Editing a nanobody against high mobility group protein dsp1

The target is high mobility group protein dsp1 from Anaeramoeba ignava, possibly just one domain of it: MSSSSNQKNLQKPKRPLSAFLIFCRENRETIKQQNPNMKMSELTKQLAEIWKSLTDEEKQIYQDQAQQLKNEYEIALRDYENQNN

The binder starts as this nanobody of 126 residues: QVQLQESGGGLVQAGGSLRLSCAASGSILSKNAVGWYRQAPGKEREFVAGILRSGYTLYADSVKGRFTISRDNAKNTVYLQMNSLKPEDTAVYYCAVVKIGGDLLERLYTGDADYWGQGTQVTVSS

Co-folded model of the target and the binder:
Amino acid sequence: MSSSSNQKNLQKPKRPLSAFLIFCRENRETIKQQNPNMKMSELTKQLAEIWKSLTDEEKQIYQDQAQQLKNEYEIALRDYENQNN
Amino acid sequence: QVQLQESGGGLVQAGGSLRLSCAASGSILSKNAVGWYRQAPGKEREFVAGILRSGYTLYADSVKGRFTISRDNAKNTVYLQMNSLKPEDTAVYYCAVVKIGGDLLERLYTGDADYWGQGTQVTVSS
Repeated sequence: MSSSSNQKNLQKPKRPLSAFLIFCRENRETIKQQNPNMKMSELTKQLAEIWKSLTDEEKQIYQDQAQQLKNEYEIALRDYENQNN
Repeated sequence: QVQLQESGGGLVQAGGSLRLSCAASGSILSKNAVGWYRQAPGKEREFVAGILRSGYTLYADSVKGRFTISRDNAKNTVYLQMNSLKPEDTAVYYCAVVKIGGDLLERLYTGDADYWGQGTQVTVSS
């Protein structure tokens, strides 16, 4: 059952974060706190290097989160597209 | 039932070197991230070095260039090679296992570990 009946104000959902971007979001502040003198360019490079080093099993947590966001996005997109039909 | 045992601590002169070992039964050290931490009297435990399952290494700023963490999967052992030791490095050193999962890096850096060793004393005299 759609919760959006008679409401035409649903906003277009934003695209979901990728697994890598979730990893960055969750770890950026932690790495910065442990390396307070690290420049932003070095922080970004370290996040990318750590990500590339992770095993498939270690990446799986972030890939699962990304899949969950993608599933939520697909539902929200369908509701948005159907609100005028 | 998981037991981690540190060894290799002792008394050493400033400028000297020590190699700490962390041994465990089974394959827990090869399947997970491992961290070394230290606690001086009256201070909070702090992160020293970590090694991810992938082999990627991380260091606290205070030890970069002097300490090296490594893992020997054949011996099921993780090492901390400590060179150019300073009196400020005096502490009890602990190894700990951090299981893979969400917030792995945060848990490794903060010492939110699943298994801990008993610790080994390192004393650096000036």

The site is mostly helical. It includes the target's hydrophobic Phe23, Ile31, Ile50 and Ile61, its acidic Glu26, Glu49, Glu57 and Glu58, and polar residues such as Thr30, Gln34, Ser53 and Thr55. Numbering runs sequentially along each chain, with no antibody scheme applied. All structures and outcomes here are computed, and none is a laboratory measurement. The starting design cannot be placed on the target with confidence, and it is the best design so far until a mutant improves on it.

1. What does Y109E do in the binder's CDR3 loop? Predicted affinity decreases. An aromatic ring gives way to a negative charge, but neither version has a reliable pose, so no contact can explain the result. The edit is dropped.

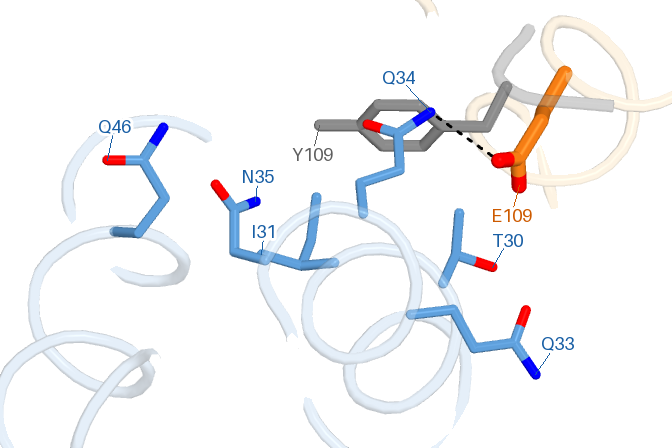
Y109E near the target's Thr30, Ile31 and Gln34, with the old side chain gray, the new one orange and target residues blue. Only one of the repeated predictions is pictured each time, with dashes for its possible hydrogen bonds; a bond that most other predictions lack is treated as absent in the text.

2. How does S54Y fare in CDR2? It lowers predicted affinity. Tyrosine needs much more room than serine, but with the binder's placement still uncertain, crowding is only a guess. The binder keeps Ser54.

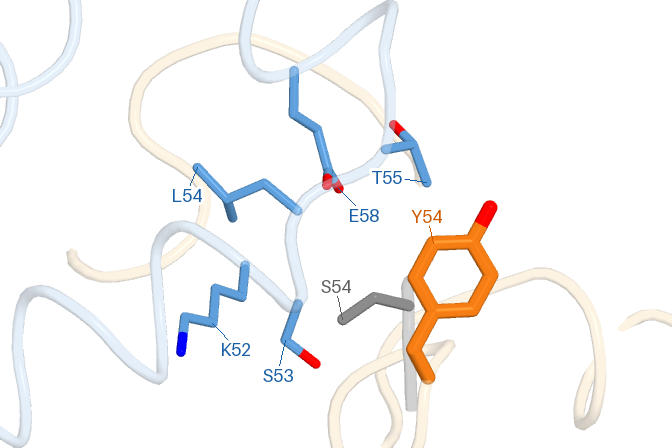
S54Y beside the target's Ser53, Leu54 and Thr55.

3. What follows from L52R, also in CDR2? The mutant's predicted affinity decreases. A hydrophobic side chain becomes long and positively charged, and again there is no dependable pose to interpret. The binder's Leu52 stays.

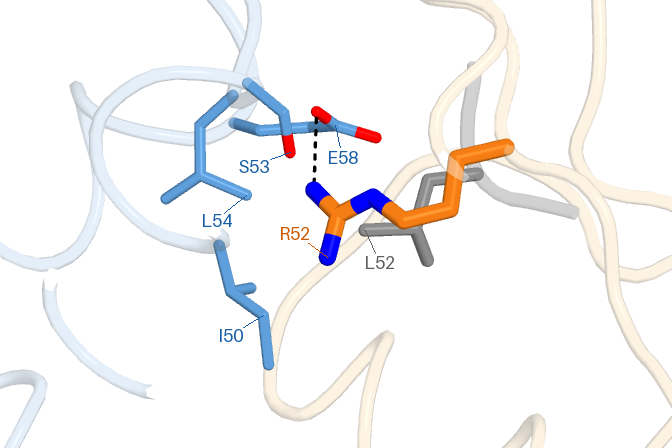
L52R with the target's Ile50, Ser53, Leu54 and Glu58.

4. What is the effect of L105N in CDR3? Predicted affinity falls. Asparagine is near leucine in size but polar, so hydrophobic character may matter here, although the unsettled pose cannot confirm it. The starting design remains the best so far.

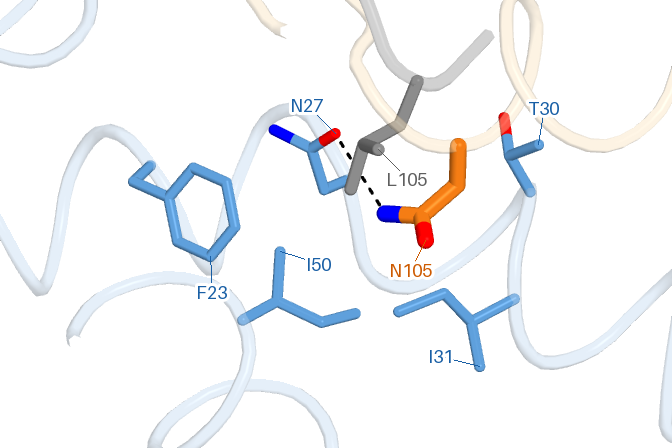
L105N near the target's Phe23, Asn27, Ile31 and Ile50.

5. What happens with G102R in CDR3? Predicted affinity increases. The modelled complex now has a credible pose, in which the binder's Arg102 forms a salt bridge with the target's Glu26. Glycine has no side chain to offer, whereas arginine can reach out to an exposed carboxylate, and this pairing plausibly helps anchor the loop. The mutant becomes the best design so far.

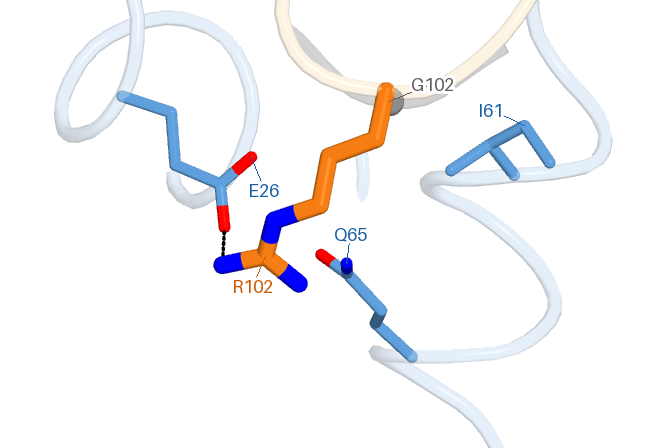
G102R with the target's Glu26, Ile61 and Gln65.

6. How does I100R, in the same loop, compare? It decreases predicted affinity. The binder's Ile100 rests against the target's Glu58, and arginine touches both that residue and the target's Thr55 without forming a salt bridge. The binder's Tyr56 and Leu105 find new contacts, but its Arg53 loses a salt bridge to the target's Glu57, and its Ser54 and Tyr56 lose contacts with the target's Ser53. The longer side chain seems to unsettle CDR2, and it is not kept.

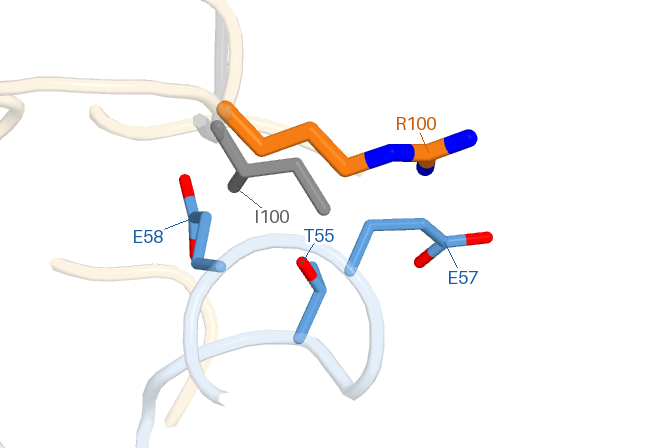
I100R by the target's Thr55, Glu57 and Glu58, with the old binder laid onto the new pose.

7. What do D103G+E106K do together in CDR3? Predicted affinity rises. The binder's Asp103 sits close to the target's Glu26, negative against negative, while the glycine replacing it has no lasting target contact. Binder position 106 only grazes the target's Thr30, as either glutamate or lysine. Relief of repulsion is a reasonable explanation, but neither edit is tested alone. Both enter the best design so far.

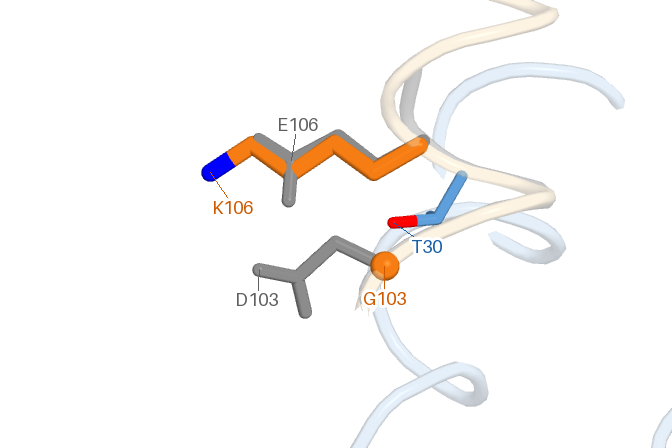
D103G+E106K, shown with the target's Thr30.

8. What difference does I100L make in CDR3? Predicted affinity is essentially unchanged. Leucine lies against the target's Glu57 and Glu58, just as isoleucine now does. The binder's Arg53 gains contacts with the target's Glu58, and its Ser54 with the target's Leu54, to no clear benefit. Either aliphatic shape appears to fit, and Ile100 stays.

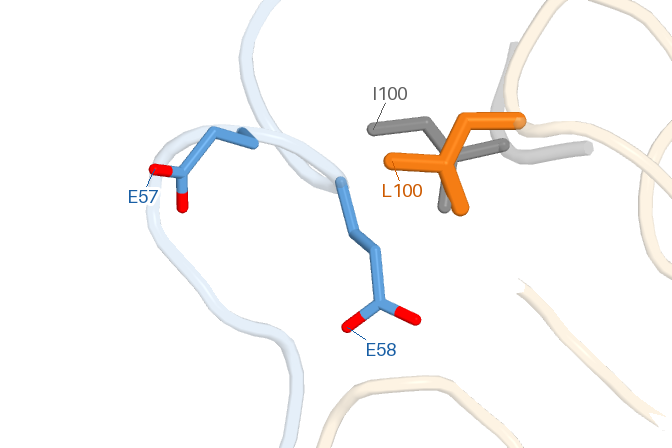
I100L next to the target's Glu57 and Glu58.

9. How does L52S+G103Y, spanning CDR2 and CDR3, turn out? Predicted affinity decreases. The binder's Leu52 brushes the target's Ile50, Ser53 and Leu54, and serine retains only the light touch on Ser53. The new Tyr103 leans on the target's Glu26 and makes a backbone hydrogen bond with it. Despite further polar contacts from CDR3, the binder's Leu105 leaves the target's Phe23 and its Tyr109 leaves the target's Ile31. These hydrophobic losses may outweigh the gains, and the pair is discarded.

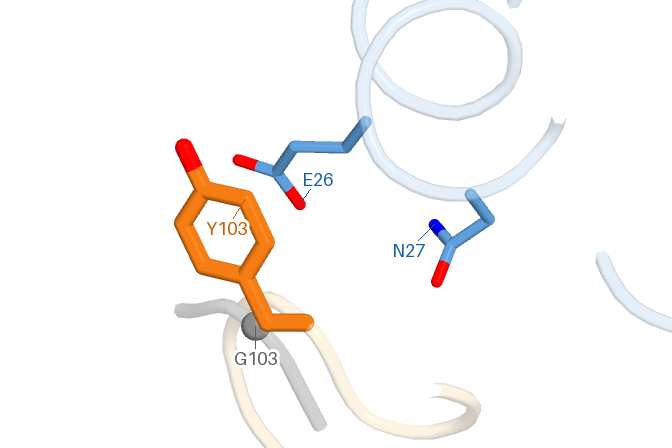
G103Y beside the target's Glu26 and Asn27.

10. What about S54R+Y109R, in the same two loops? This pair lowers predicted affinity. The binder's Ser54 hydrogen bonds to the side chain and backbone of the target's Ser53; arginine touches the target's Ser53 and Thr55 without those bonds. The binder's Tyr109 covers the target's Thr30, Ile31 and Gln34, whereas arginine keeps only Thr30. Either loss could contribute, and a new hydrogen bond from the binder's Tyr56 to the target's Gln46 does not make up the difference. Neither edit is kept.

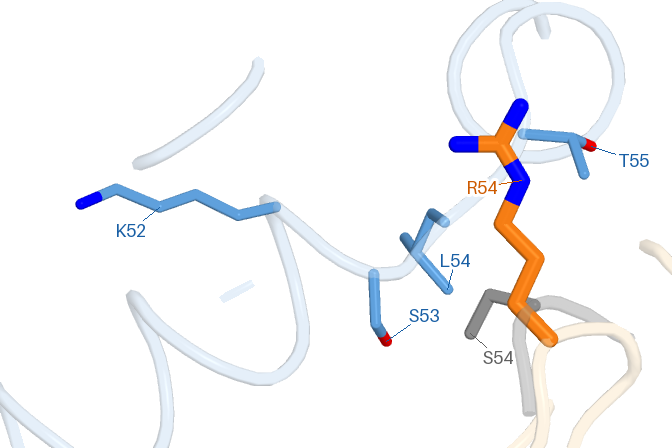
S54R with the target's Lys52, Ser53, Leu54 and Thr55.

11. What comes of Y56F+Y109D, in CDR2 and CDR3? Predicted affinity decreases sharply. The binder's Tyr56 hydrogen bonds to the target's Glu49 and nestles against Glu49, Ile50 and Ser53. Phenylalanine, lacking the hydroxyl, loses the bond and lies against the target's Gln46 and Ile50. The binder's Asp109 retains the target's Thr30 and hydrogen bonds to Gln34, but gives up Ile31. With both tyrosines changed, the cost cannot be assigned to one, and both edits are dropped.

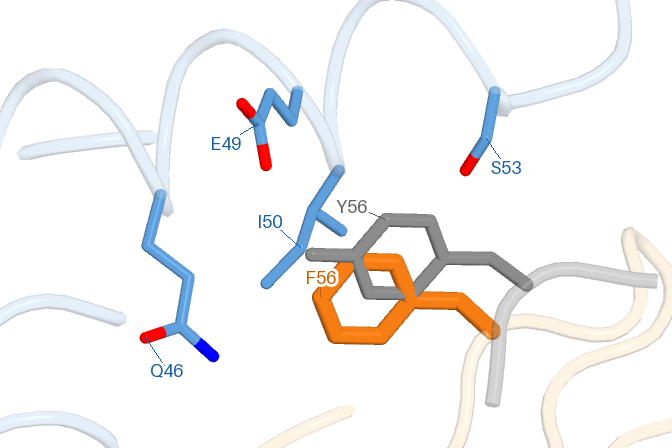
Y56F among the target's Gln46, Glu49, Ile50 and Ser53.

12. Where does L58M+Y109R, again in CDR2 and CDR3, lead? Predicted affinity stays about level. The binder's Leu58 skims the target's Gln46 and Ile50, while methionine settles on the target's Thr30 and Gln34, which the new Arg109 only grazes. The pose shifts: the binder's Arg53 switches its salt bridge from the target's Glu57 to Glu58, and its Ser54 stops hydrogen bonding to the target's Ser53. Methionine may compensate by covering surface that tyrosine vacates. The best design so far is unchanged.

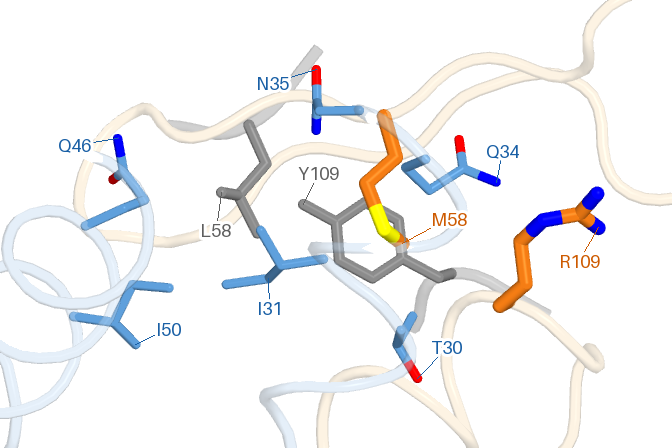
L58M+Y109R with the target's Thr30, Ile31, Gln34, Gln46 and Ile50.

13. What does R53V change in CDR2? There is little change in predicted affinity. The binder's Arg53 touches the target's Thr55 and forms a salt bridge with Glu57. Valine gives up the bridge and sits against the target's Thr55 and Glu58. This charge pair therefore seems dispensable, perhaps because water competes for exposed charges. The edit is not adopted.

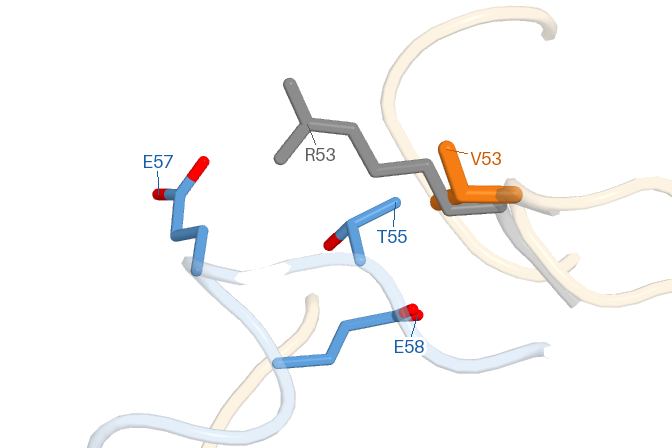
R53V by the target's Thr55, Glu57 and Glu58.

14. How does Y56W perform in CDR2? It brings a large decrease in predicted affinity. Tryptophan covers the target's Glu49, Ile50 and Ser53, as tyrosine does, but lacks the hydrogen bond to Glu49. The binder's Arg102 and Ser54 gain contacts, while its Leu105 comes away from the target's Phe23. This lone edit suggests that an aromatic ring is not enough, and that tyrosine's size or hydroxyl matters. The binder keeps Tyr56.

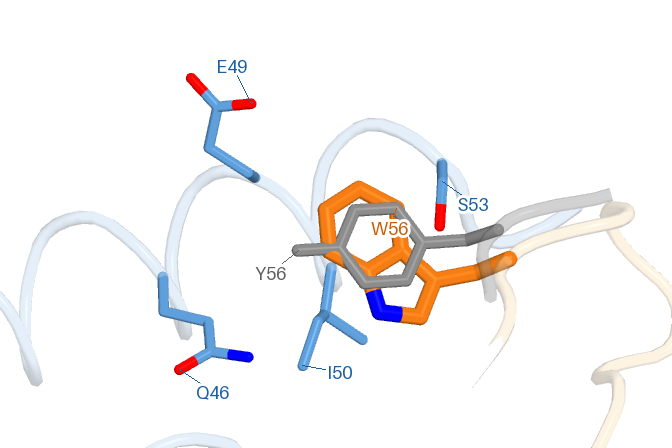
Y56W with the target's Gln46, Glu49, Ile50 and Ser53.

15. What results from G101I in CDR3? Predicted affinity goes down. Isoleucine makes only glancing contact with the target's Ile61, no more than glycine does. Meanwhile the binder's Ile100 loses the target's Glu57, and its Tyr109 loses the target's Ile31. A branched residue may restrict a loop shape that glycine allows, so Gly101 stays.

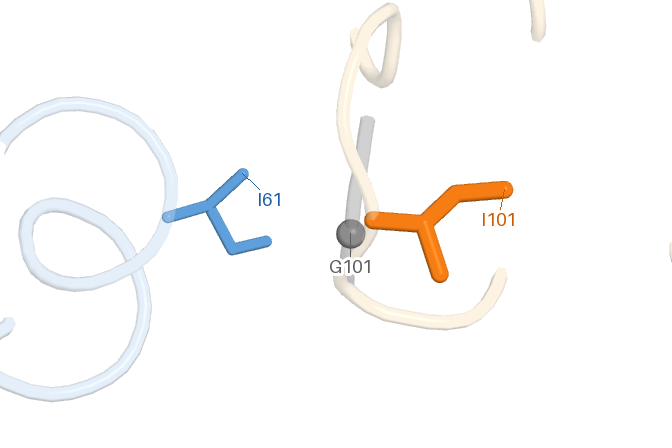
G101I near the target's Ile61.

16. What do Y56L+L105E do across CDR2 and CDR3? Predicted affinity decreases greatly, and the binder can no longer be placed reliably. Before the edits, its Tyr56 engages the target's Glu49, Ile50 and Ser53, and its Leu105 sits against the target's Phe23, Asn27 and Ile50. Leucine cannot supply tyrosine's hydrogen bond, and glutamate is a poor match for a largely hydrophobic patch. Either could be responsible, and neither is kept.

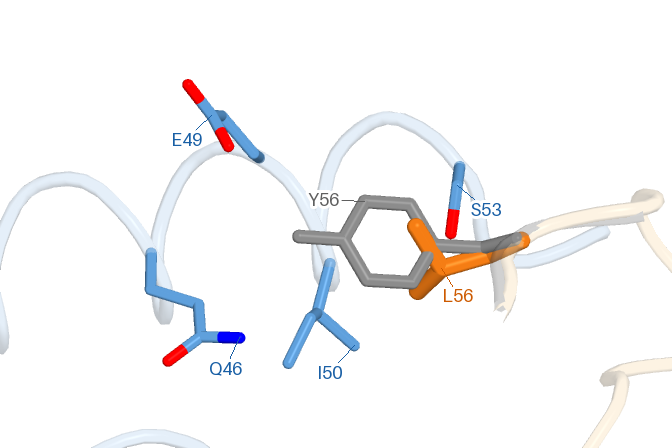
Y56L by the target's Glu49, Ile50 and Ser53, with the mutant laid onto the earlier design's pose.

17. And Y56S+L104N, in those same loops? The drop in predicted affinity is steep, with no trustworthy pose remaining. Serine has a hydroxyl but lacks the ring and reach with which the binder's Tyr56 meets the target's Glu49, Ile50 and Ser53. The binder's Leu104 has only a faint contact with the target's Glu58, making the tyrosine the likelier cause, though the pair cannot prove it. Both edits are set aside.

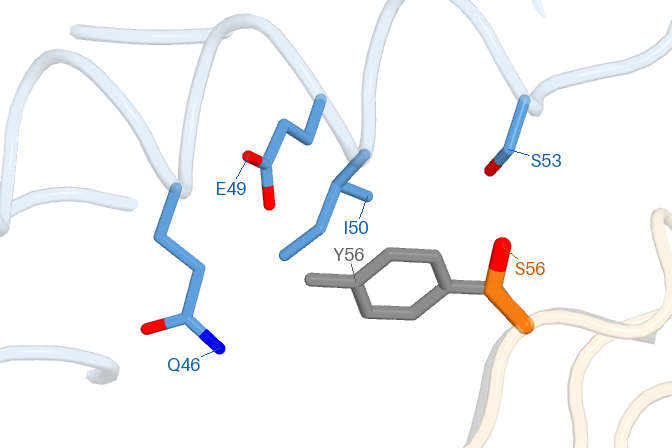
Y56S near the target's Glu49, Ile50 and Ser53, with the mutant laid onto the earlier design's pose.

18. How does R53T fare in CDR2? Predicted affinity holds roughly steady. Threonine gives up arginine's salt bridge to the target's Glu57 and only brushes the target's Thr55 and Glu58. As with valine, a short side chain seems to lose little and add little. The best design so far retains Arg53.

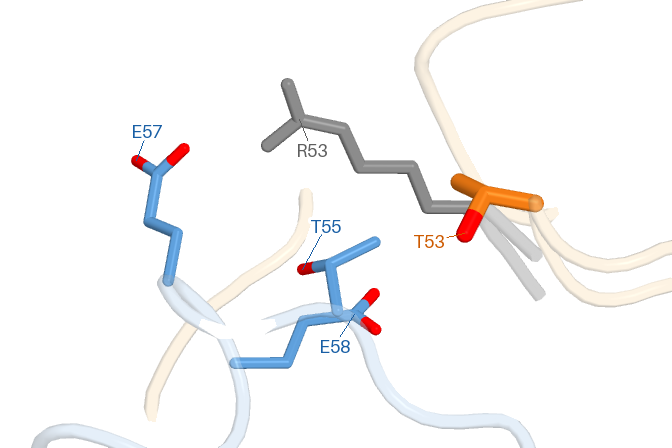
R53T beside the target's Thr55, Glu57 and Glu58.

19. What does R53Q do at that position? Predicted affinity increases greatly. In place of arginine's salt bridge, glutamine hydrogen bonds to the target's Thr55 and Glu57, fits against Thr55 and Glu58, and makes a backbone hydrogen bond with Glu58. The binder's Ser54 trades its hydrogen bonds to the target's Ser53 for a backbone bond with the target's Glu58 and contact with the target's Leu54. Glutamine's amide can both donate and accept hydrogen bonds, and it plausibly has a reach that valine and threonine lack. The edit is kept.

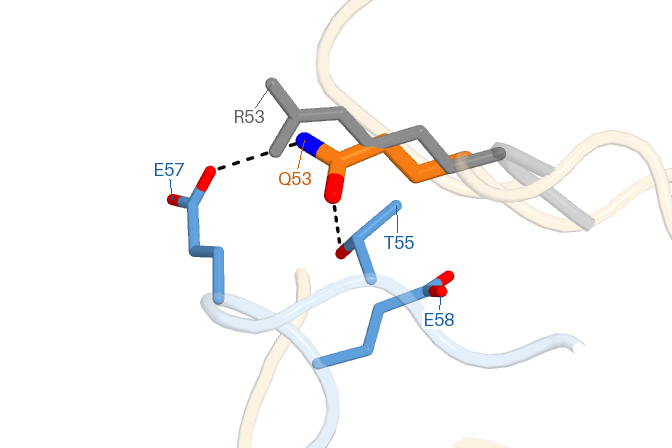
R53Q with the target's Thr55, Glu57 and Glu58.

The best design overall carries R53Q+G102R+D103G+E106K: QVQLQESGGGLVQAGGSLRLSCAASGSILSKNAVGWYRQAPGKEREFVAGILQSGYTLYADSVKGRFTISRDNAKNTVYLQMNSLKPEDTAVYYCAVVKIGRGLLKRLYTGDADYWGQGTQVTVSS

Its predicted affinity is far above that of the start, and its interface is modelled with confidence.

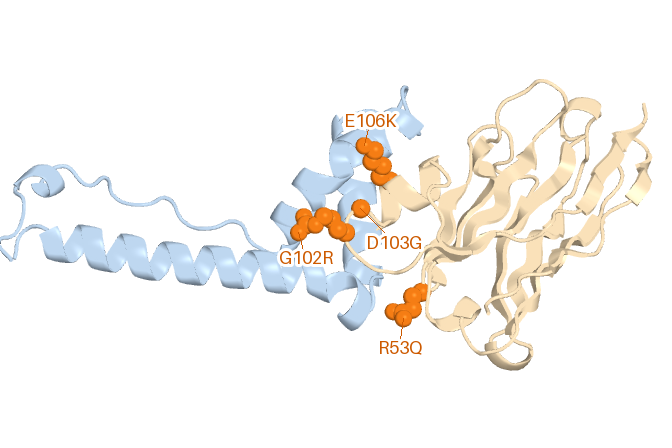
The whole final complex, with the target pale blue, the binder pale orange and the side chains that differ from the start as orange spheres.

So what does this target want from a binder? In CDR2, the predictions favor glutamine at position 53, hydrogen bonding to the target's Thr55, Glu57 and Glu58, with a small serine beside it at 54. They strongly favor tyrosine at binder position 56, against the target's Glu49, Ile50 and Ser53. Its hydrogen bond to Glu49 does not appear in the final model, so the ring's fit may matter as much as the hydroxyl. From the framework, the binder's Lys64 adds a hydrogen bond to the target's Asn35, though no edit tests it.

In CDR3, the predictions favor isoleucine or leucine at 100, glycine at 101, and arginine at 102 to pair with the target's Glu26. They also favor leucine at 105 against the target's Phe23, Asn27 and Ile50. Tyrosine at 109 suits the target's Thr30, Ile31 and Gln34, although arginine there is tolerated alongside the binder's Met58.

The predictions argue against replacing the binder's Tyr56, adding bulk at its positions 54 and 101, or putting polar side chains at 105. The acidic pair at binder positions 103 and 106 also looks best avoided, with Asp103 close to the target's Glu26. Yet nearby glutamates do not make arginine a general answer: it raises predicted affinity at binder position 102, lowers it at 100, and falls well short of neutral glutamine at 53.